Reading a nanobody interface on a bacterial DUF4160 domain-containing protein

The surface this nanobody covers runs from a short strand, through a loop, onto a helix of its target, a bacterial DUF4160 domain-containing protein. A glutamate marks one end, small and nonpolar residues fill the middle, and two arginines and a glutamine line the other end.

Target sequence: MPTVLRIRSFRFHFYSNEGIEPAHIHVDTPDGECKFWLNPVELARAGGLPPRVLREIQSLILENERFLLEKFHEYHGR

Starting nanobody: QLQLQESGPGLVKPSETLSLTCTVSGGSINTRGYLWSWIRQPPGKGLEWIGHIYYRVTPSYNPSLENRVTISVDTSKNQFSLKLSSVTAADTAVYYCARFALNGDDGDDIDYRGQGTLVTVSS

The predicted pose of the binder on its target:
Amino acid sequence: MPTVLRIRSFRFHFYSNEGIEPAHIHVDTPDGECKFWLNPVELARAGGLPPRVLREIQSLILENERFLLEKFHEYHGR
Amino acid sequence: QLQLQESGPGLVKPSETLSLTCTVSGGSINTRGYLWSWIRQPPGKGLEWIGHIYYRVTPSYNPSLENRVTISVDTSKNQFSLKLSSVTAADTAVYYCARFALNGDDGDDIDYRGQGTLVTVSS
């Protein structure tokens, strides 16, 4: 599972078996893992994370959306 | 004007299930961009997040409570509910339902909160 981006304690990554899904990103934290869709950015799975953390992660995803989209397509071969 | 109101029994016996309902008026819970949340404040302690639900996404829970908590939604009544099983005295707290705006740059975590309801776990 390659790390695509790391900011503070957040690790942005993909799973190999999700290449047929719409563009998305998984984010690991010390307290759990969440998933967001890309283009447009929207929460897909909250992963036991509190609201303040989810808002912070969404903000970071929005700031990096183009990069994350490019990496998703690159990783999954499209 | 959006309003949230908690309802349910104020006294629960140990080992039983705490059950609360949040009734939302002045807005729809079936709306993107918001986390519809349960939080609590035990006596003399800070606020503890219990769990929340997002539009069309399965509920998410605080890992310390996840084995005992269920949050559900009834969109036809514009309500969401909390069940906390196997309660002990440690679950005595003021329980609040709340809405958290996930989008935007505002500084507040909770933009609307109910007045709270004390639930006491006692024999």
């Amino acid at each position: 599972m390659p790390t695509v981006l790391r900011i503070r304690s957040f690790r942005f990554h993909f799973y190999s078996n999700e290449g047929i899904e719409p563009a998305h990103i998984h984010v690991d934290t010390p307290d759990g893992e969440c998933k967001f869709w890309l283009n447009p950015v929207e929460l897909a799975r909250a992963g036991g994370l509190p609201p303040r953390v989810l808002r912070e992660i969404q903000s970071l995803i929005l700031e990096n959306e183009r990069f994350l989209l490019e990496k998703f397509h690159e990783y999954h071969g499209r | 004007q959006l309003q949230l109101q908690e309802s349910g029994p104020g006294l629960v016996k140990p080992s039983e299930t705490l059950s609360l309902t949040c009734t939302v008026s002045g807005g729809s819970i079936n709306t993107r961009g918001y986390l519809w949340s349960w939080i609590r404040q035990p006596p003399g302690k800070g606020l503890e997040w219990i769990g929340h639900i997002y539009y069309r996404v399965t509920p998410s829970y605080n890992p310390s409570l996840e084995n005992r908590v269920t949050i559900s939604v009834d969109t036809s009544k514009n309500q969401f509910s909390l069940k906390l099983s196997s309660v002990t005295a440690a679950d005595t707290a003021v329980y609040y339902c709340a809405r958290f705006a996930l989008n935007g740059d505002d500084g507040d975590d909770i933009d609307y909160r109910g007045q709270g309801t004390l639930v006491t776990v006692s024999s």

Numbering is sequential along each chain and follows no antibody scheme. On the strand, target Glu42 meets binder Arg32 and Tyr54. In the middle, binder Leu35, Trp49, His52 and Phe100 gather around target Pro51. Along the helix, the binder's CDR3 loop faces target Arg52, Leu54, Arg55 and Gln58.

All structures and binding changes here are computed predictions, not experimental observations. Every replacement is in the binder, and each mutant is compared with the parent sequence, the best design up to that point.

1. Do Phe100Tyr and Asp109Gly together improve, impair or maintain binding? Result: They are predicted to maintain it. In CDR3, tyrosine rests against target Pro51 as phenylalanine does, while glycine gives up the aspartate's salt bridge to target Arg52. The pair brings no clear gain or cost, and the parent sequence stays.

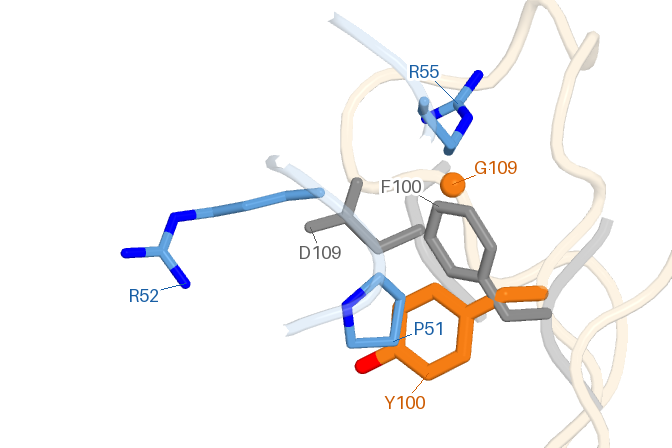
Phe100Tyr and Asp109Gly are shown with old side chains in gray, new ones in orange, and target Pro51, Arg52 and Arg55 in blue. These views use one predicted model apiece and draw its polar contacts as dashes; some don't hold up in repeat predictions, and the text doesn't count them.

2. Would Asp109Gly alone tighten or loosen the grip on the target? Result: Neither, the prediction says. The salt bridge to target Arg52 goes again, while binder Gly104 gains a backbone hydrogen bond to target Arg55. That bond may compensate, or the bridge may be worth little here, as is common for charge pairs exposed to water.

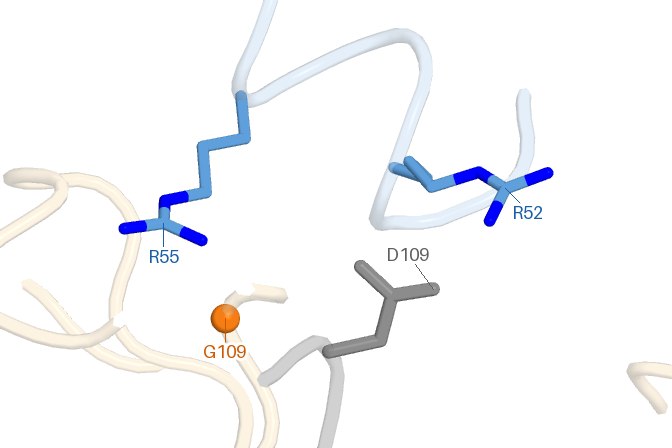
Asp109Gly is shown with target Arg52 and Arg55.

3. Should you prioritize Ala101Asp when choosing which binders to make? Result: Yes, predicted binding rises. The CDR3 alanine only grazes target Arg55, whereas aspartate makes a backbone hydrogen bond with it, though binder Leu35 loses contact with target Leu54. Because the bond involves backbone, the benefit may come from how the loop sits. This mutant becomes the parent sequence.

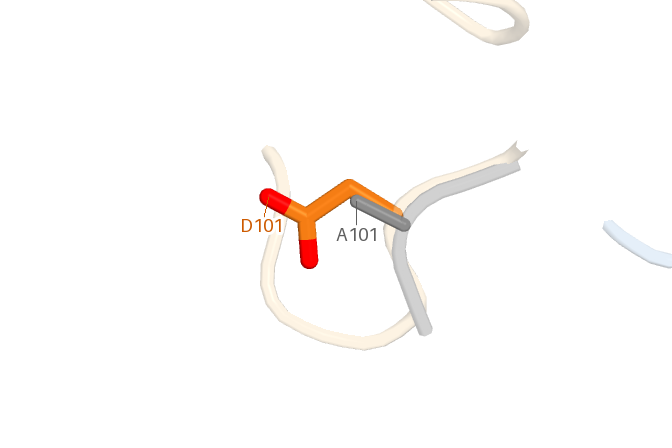
Ala101Asp is shown with no target residue near enough to draw.

4. Would ordering Asp101Asn give you a better binder than you have now? Result: No, an equivalent one is expected. Asparagine keeps the backbone bond to target Arg55, and binder Leu102 gains contact with target Gln58. A neutral residue of similar shape serves equally well, so the negative charge seems unnecessary. Asp101 stays.

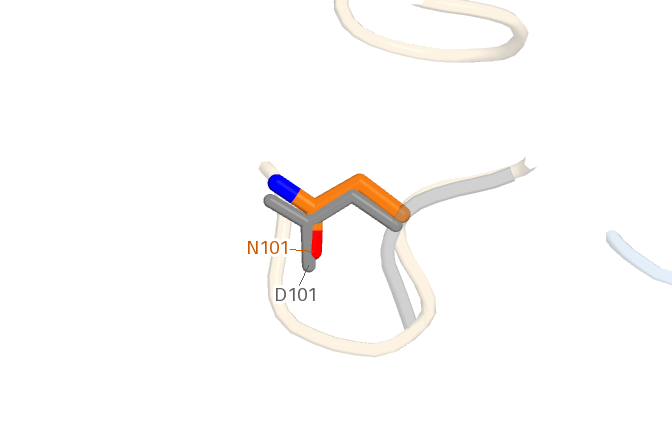
Asp101Asn is shown with no target residue in drawing range.

5. Does Tyr61Gln improve, impair or maintain binding? Result: It is predicted to improve it. Both residues at this CDR2 position merely brush target Gly48, so their own contacts do not explain the gain. Elsewhere, binder Pro63 settles against target Gly48 and binder Leu102 against target Gln58, suggesting a small adjustment in fit. Gln61 is carried forward.

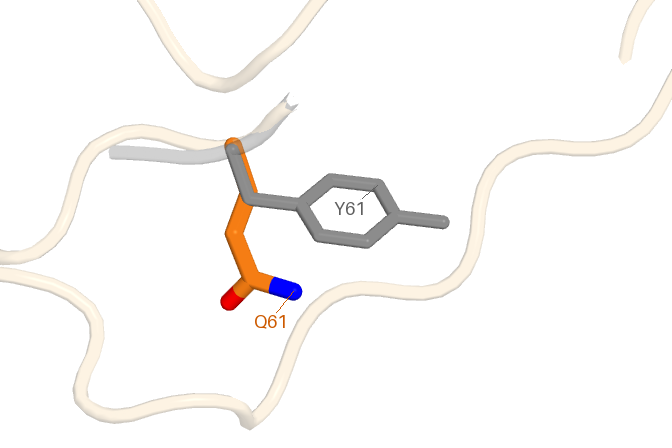
Tyr61Gln is shown with no target residue close enough to appear.

6. Would Ser60Gly with Leu102Phe tighten or loosen the grip? Result: Loosen it greatly, by prediction. In CDR2, glycine loses the serine's hydrogen bond to the backbone of target Gly48. In CDR3, phenylalanine keeps the leucine's helix contacts and also reaches target Phe36 and Leu43. More contact need not mean a better fit: the lost bond, crowding by the ring, or both could be responsible.

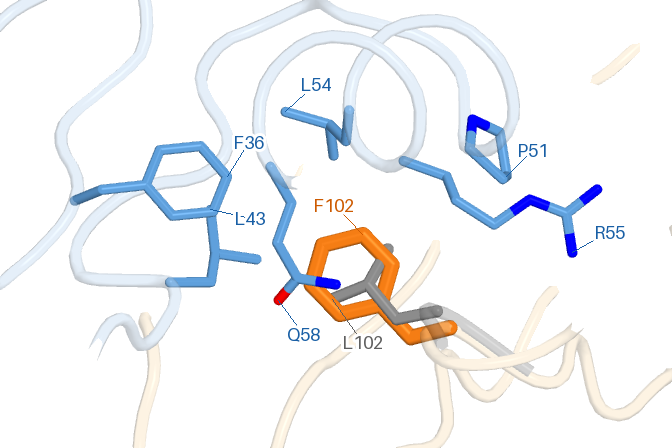
Leu102Phe is shown with target Phe36, Leu43, Pro51, Leu54, Arg55 and Gln58.

7. Should you prioritize Val57Gly? Result: No, predicted binding falls sharply. This CDR2 valine lies against target Ala44 on the strand, whereas glycine holds no lasting contact, and binder Pro63 also leaves target Gly48. Removing the side chain probably uncovers a small nonpolar patch and may make the loop more flexible.

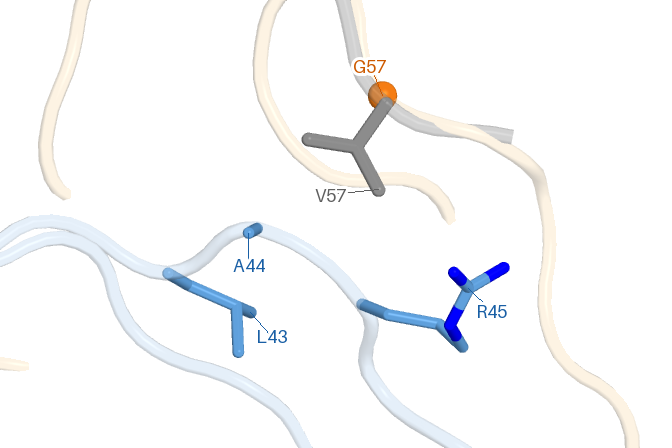
Val57Gly is shown with target Leu43, Ala44 and Arg45.

8. Would ordering Tyr55Asp give you a better binder? Result: No, a far worse one is predicted. The CDR2 tyrosine only skims target Glu42, yet the mutant cannot be placed reliably on the target. Aspartate may repel the glutamate, or the ring may support the binder's own loop, but there are no dependable new contacts to decide between these ideas.

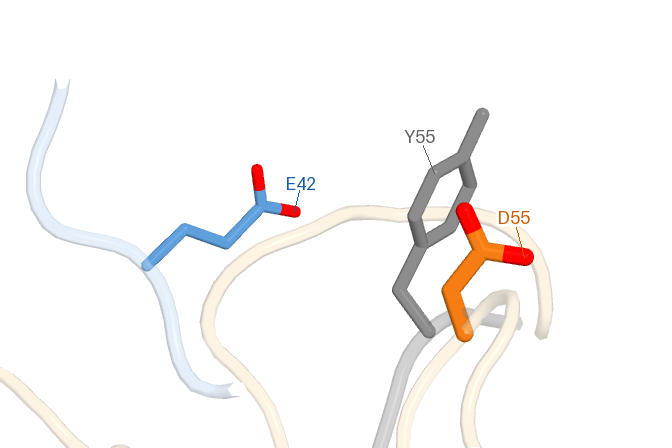
Tyr55Asp is shown with target Glu42.

9. Do Phe100Pro and Gly107Pro improve, impair or maintain binding? Result: They are predicted to impair it. In the parent sequence, Phe100 now spans target Pro51, Arg52 and Arg55, while proline reaches only Pro51. Binder position 107 remains at the margin, but binder Asp105 and Asp108 lose backbone bonds to target Arg55. Either proline could be bending CDR3 away from a useful shape.

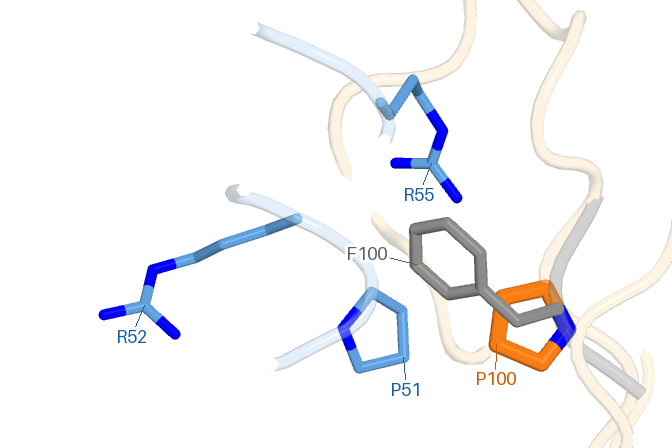
Phe100Pro is shown with target Pro51, Arg52 and Arg55.

10. Would Leu35Phe with Asp108Glu tighten or loosen the grip? Result: The modelled grip is much looser. In the parent sequence, Leu35 in CDR1 touches target Pro51, and Asp108 in CDR3 has a backbone bond to target Arg55. The mutant yields no trustworthy bound arrangement. A bulky ring crowding the center is plausible, although this pair alone cannot assign the blame.

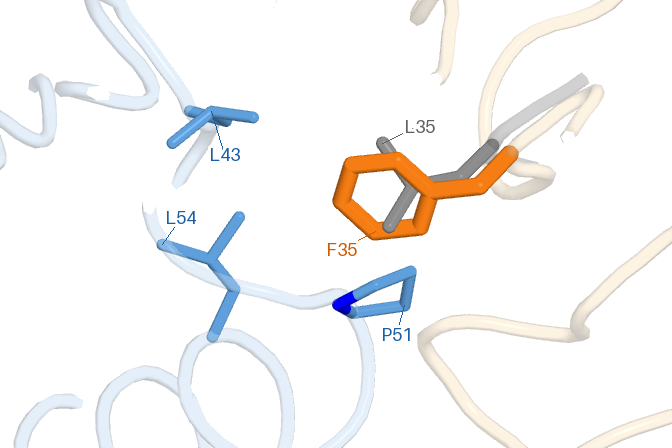
Leu35Phe is shown with target Leu43, Pro51 and Leu54.

11. Should you prioritize Phe100Tyr with Gly104Asp? Result: No, computed binding falls. Tyrosine keeps target Pro51 but loses both target arginines, and residue 104 of the binder still only grazes target Arg55. Other CDR3 contacts slip too, including the backbone bond from binder Asp105. Tyr100 is tolerated in the first mutant, which casts suspicion on Asp104, but the parent sequence has since changed.

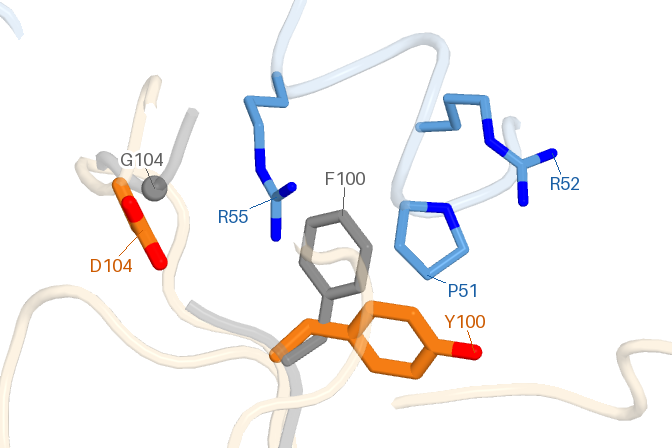
Phe100Tyr and Gly104Asp are shown with target Pro51, Arg52 and Arg55.

12. Would ordering Asp109Leu give you a better binder? Result: No, a worse one is expected. The aspartate now forms salt bridges with target Arg52 and Arg55. Leucine touches both, and target Pro51, without pairing either charge, while binder Phe100 and Asp105 each lose an arginine contact. Since glycine is tolerated here in the starting design, nonpolar bulk disturbing the loop may matter more than the missing charge.

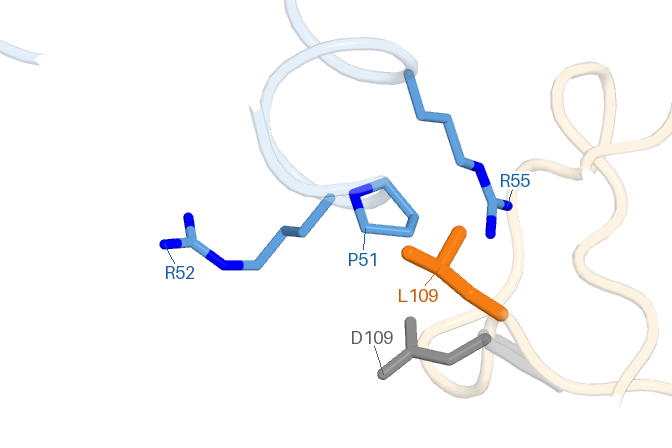
Asp109Leu is shown with target Pro51, Arg52 and Arg55.

13. Do Gln61Ala and Asp106Gln improve, impair or maintain binding? Result: They are predicted to improve it. Before and after, binder position 61 scarcely reaches target Gly48, and position 106 in CDR3 scarcely reaches target Arg55. The contacts offer no explanation, and neither replacement can be credited alone. Both enter the parent sequence.

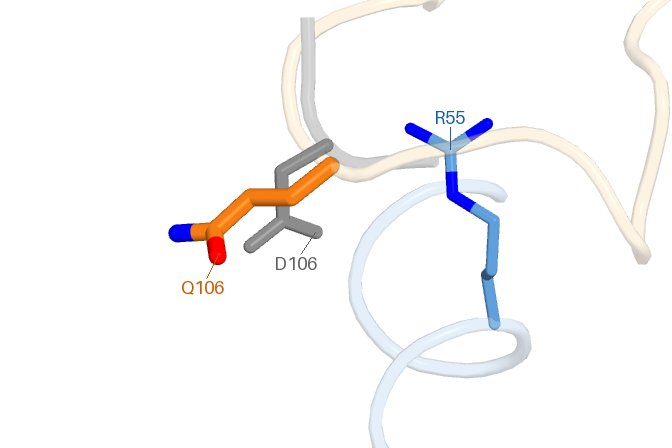
Asp106Gln is shown with target Arg55.

14. Would Gly104Asp alone tighten or loosen the grip? Result: Loosen it, according to the prediction. Aspartate turns a glancing contact with target Arg55 into a backbone hydrogen bond, so the contacts do not account for the loss. Glycine can adopt backbone angles that strain other residues, and CDR3 may need that freedom here. This also fits the eleventh mutant.

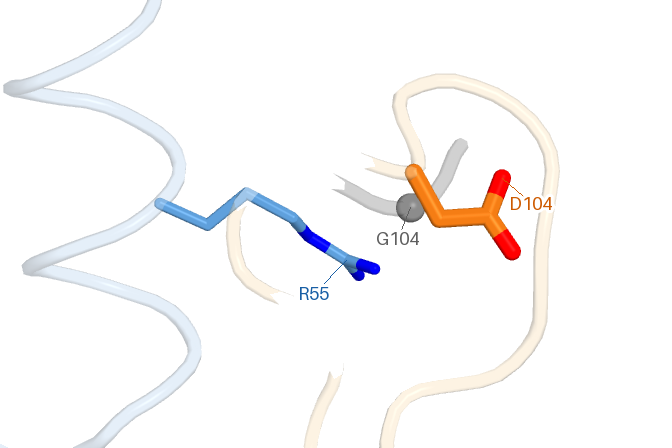
Gly104Asp is shown with target Arg55.

15. Should you prioritize Phe100Val? Result: No, predicted binding drops. Valine retains target Pro51 but loses target Arg52 and Arg55. Elsewhere, binder His52 gains target Pro50 and binder Pro63 loses target Gly48. Proline and tyrosine also miss the arginines, suggesting that in these later parents phenylalanine has the reach and fit to lie along their side chains.

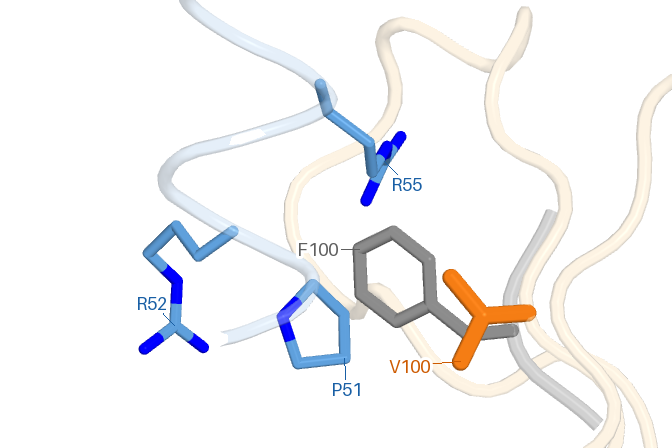
Phe100Val is shown with target Pro51, Arg52 and Arg55.

16. Would ordering Arg32Tyr with Val57Ile give you a better binder? Result: No, a much worse one is predicted. Tyrosine in CDR1 still touches target Glu42 but cannot replace the arginine's salt bridge, and binder Tyr54 loses its hydrogen bond to the same glutamate. Isoleucine keeps target Ala44 and adds target Leu43. The lost polar bonds are a plausible cause, though crowding by isoleucine remains possible.

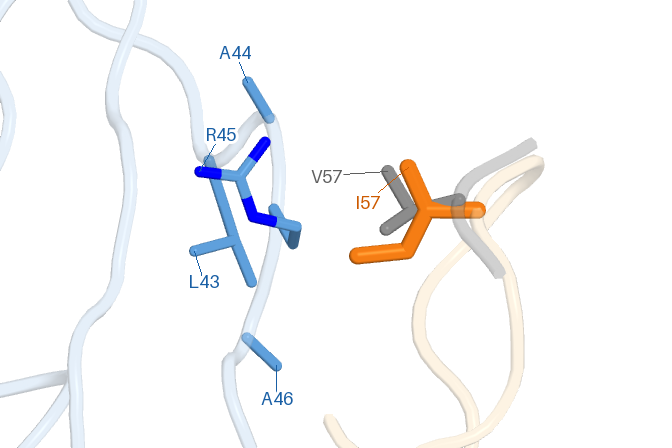
Val57Ile is shown with target Leu43, Ala44, Arg45 and Ala46.

17. Do His52Phe and Asp108Glu improve, impair or maintain binding? Result: They are predicted to improve it. The CDR2 histidine touches target Pro51, while phenylalanine also reaches target Ala46 and Leu54, a nonpolar patch that should suit a ring with no polar atoms. Glutamate preserves the aspartate's backbone bond to target Arg55. Both replacements are carried forward together.

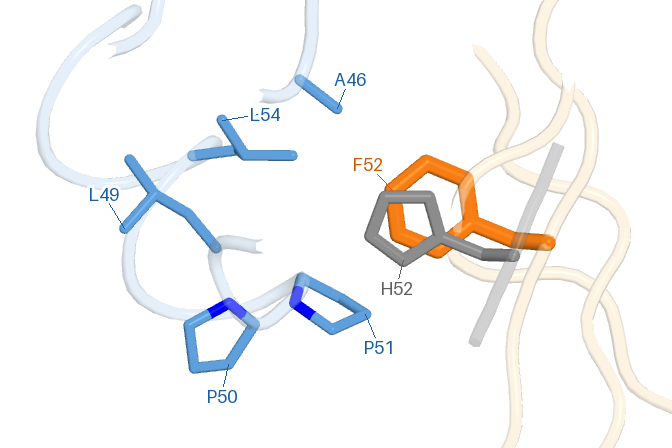
His52Phe is shown with target Ala46, Leu49, Pro50, Pro51 and Leu54.

18. Would Glu108Asp tighten or loosen the grip? Result: Neither, as modelled. The backbone bond to target Arg55 survives with either side chain length, and the parent sequence keeps Glu108. This reversal points to His52Phe as the source of the preceding gain and, less directly, to Leu35Phe as the trouble in the tenth mutant.

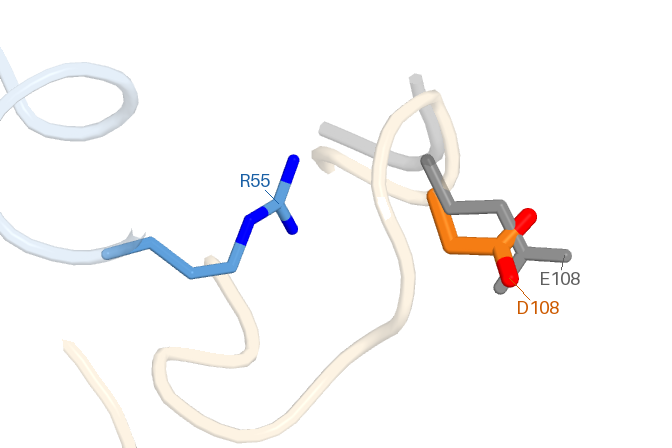
Glu108Asp is shown with target Arg55.

The best design in the series is the seventeenth mutant, which differs from the start by His52Phe, Tyr61Ala, Ala101Asp, Asp106Gln and Asp108Glu. It is predicted to bind far better than the starting nanobody, and its interface is modelled with confidence.

Final sequence: QLQLQESGPGLVKPSETLSLTCTVSGGSINTRGYLWSWIRQPPGKGLEWIGFIYYRVTPSANPSLENRVTISVDTSKNQFSLKLSSVTAADTAVYYCARFDLNGDQGEDIDYRGQGTLVTVSS

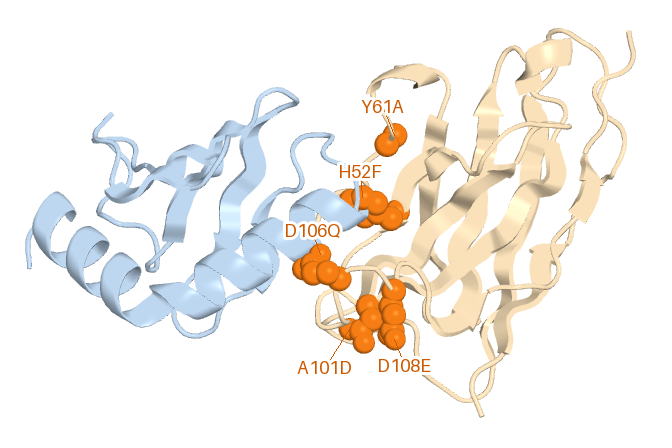
The whole final complex shows the target in pale blue, the binder in pale orange, and side chains that differ from the start as orange spheres.

For this target, the predictions favor a fitted nonpolar center around target Pro51, built from binder Leu35, Trp49, Phe52 and Phe100, though Trp49 is never varied. Phenylalanine suits binder positions 52 and 100, while mutants placing it at 35 or 102 fare badly, each alongside a second replacement. At the strand, the favored designs keep binder Val57 against target Ala44, offer target Glu42 a positive charge and a hydrogen bond from binder Arg32 and Tyr54, and retain binder Tyr55 nearby.

Along the helix, the predictions favor a CDR3 shaped for backbone bonds with target Arg55, with aspartate or asparagine at binder position 101, glycine at 104 and either acidic residue at 108. Binder Leu102 and Asn103 hold target Gln58, and glutamine or alanine takes the place of tyrosine at binder position 61. Adding negative charge near the target's arginines is no dependable route to a better design. In the binder, the predictions argue against glycine at 57, aspartate at 55 or 104, valine at 100, leucine at 109, and paired prolines at 100 and 107.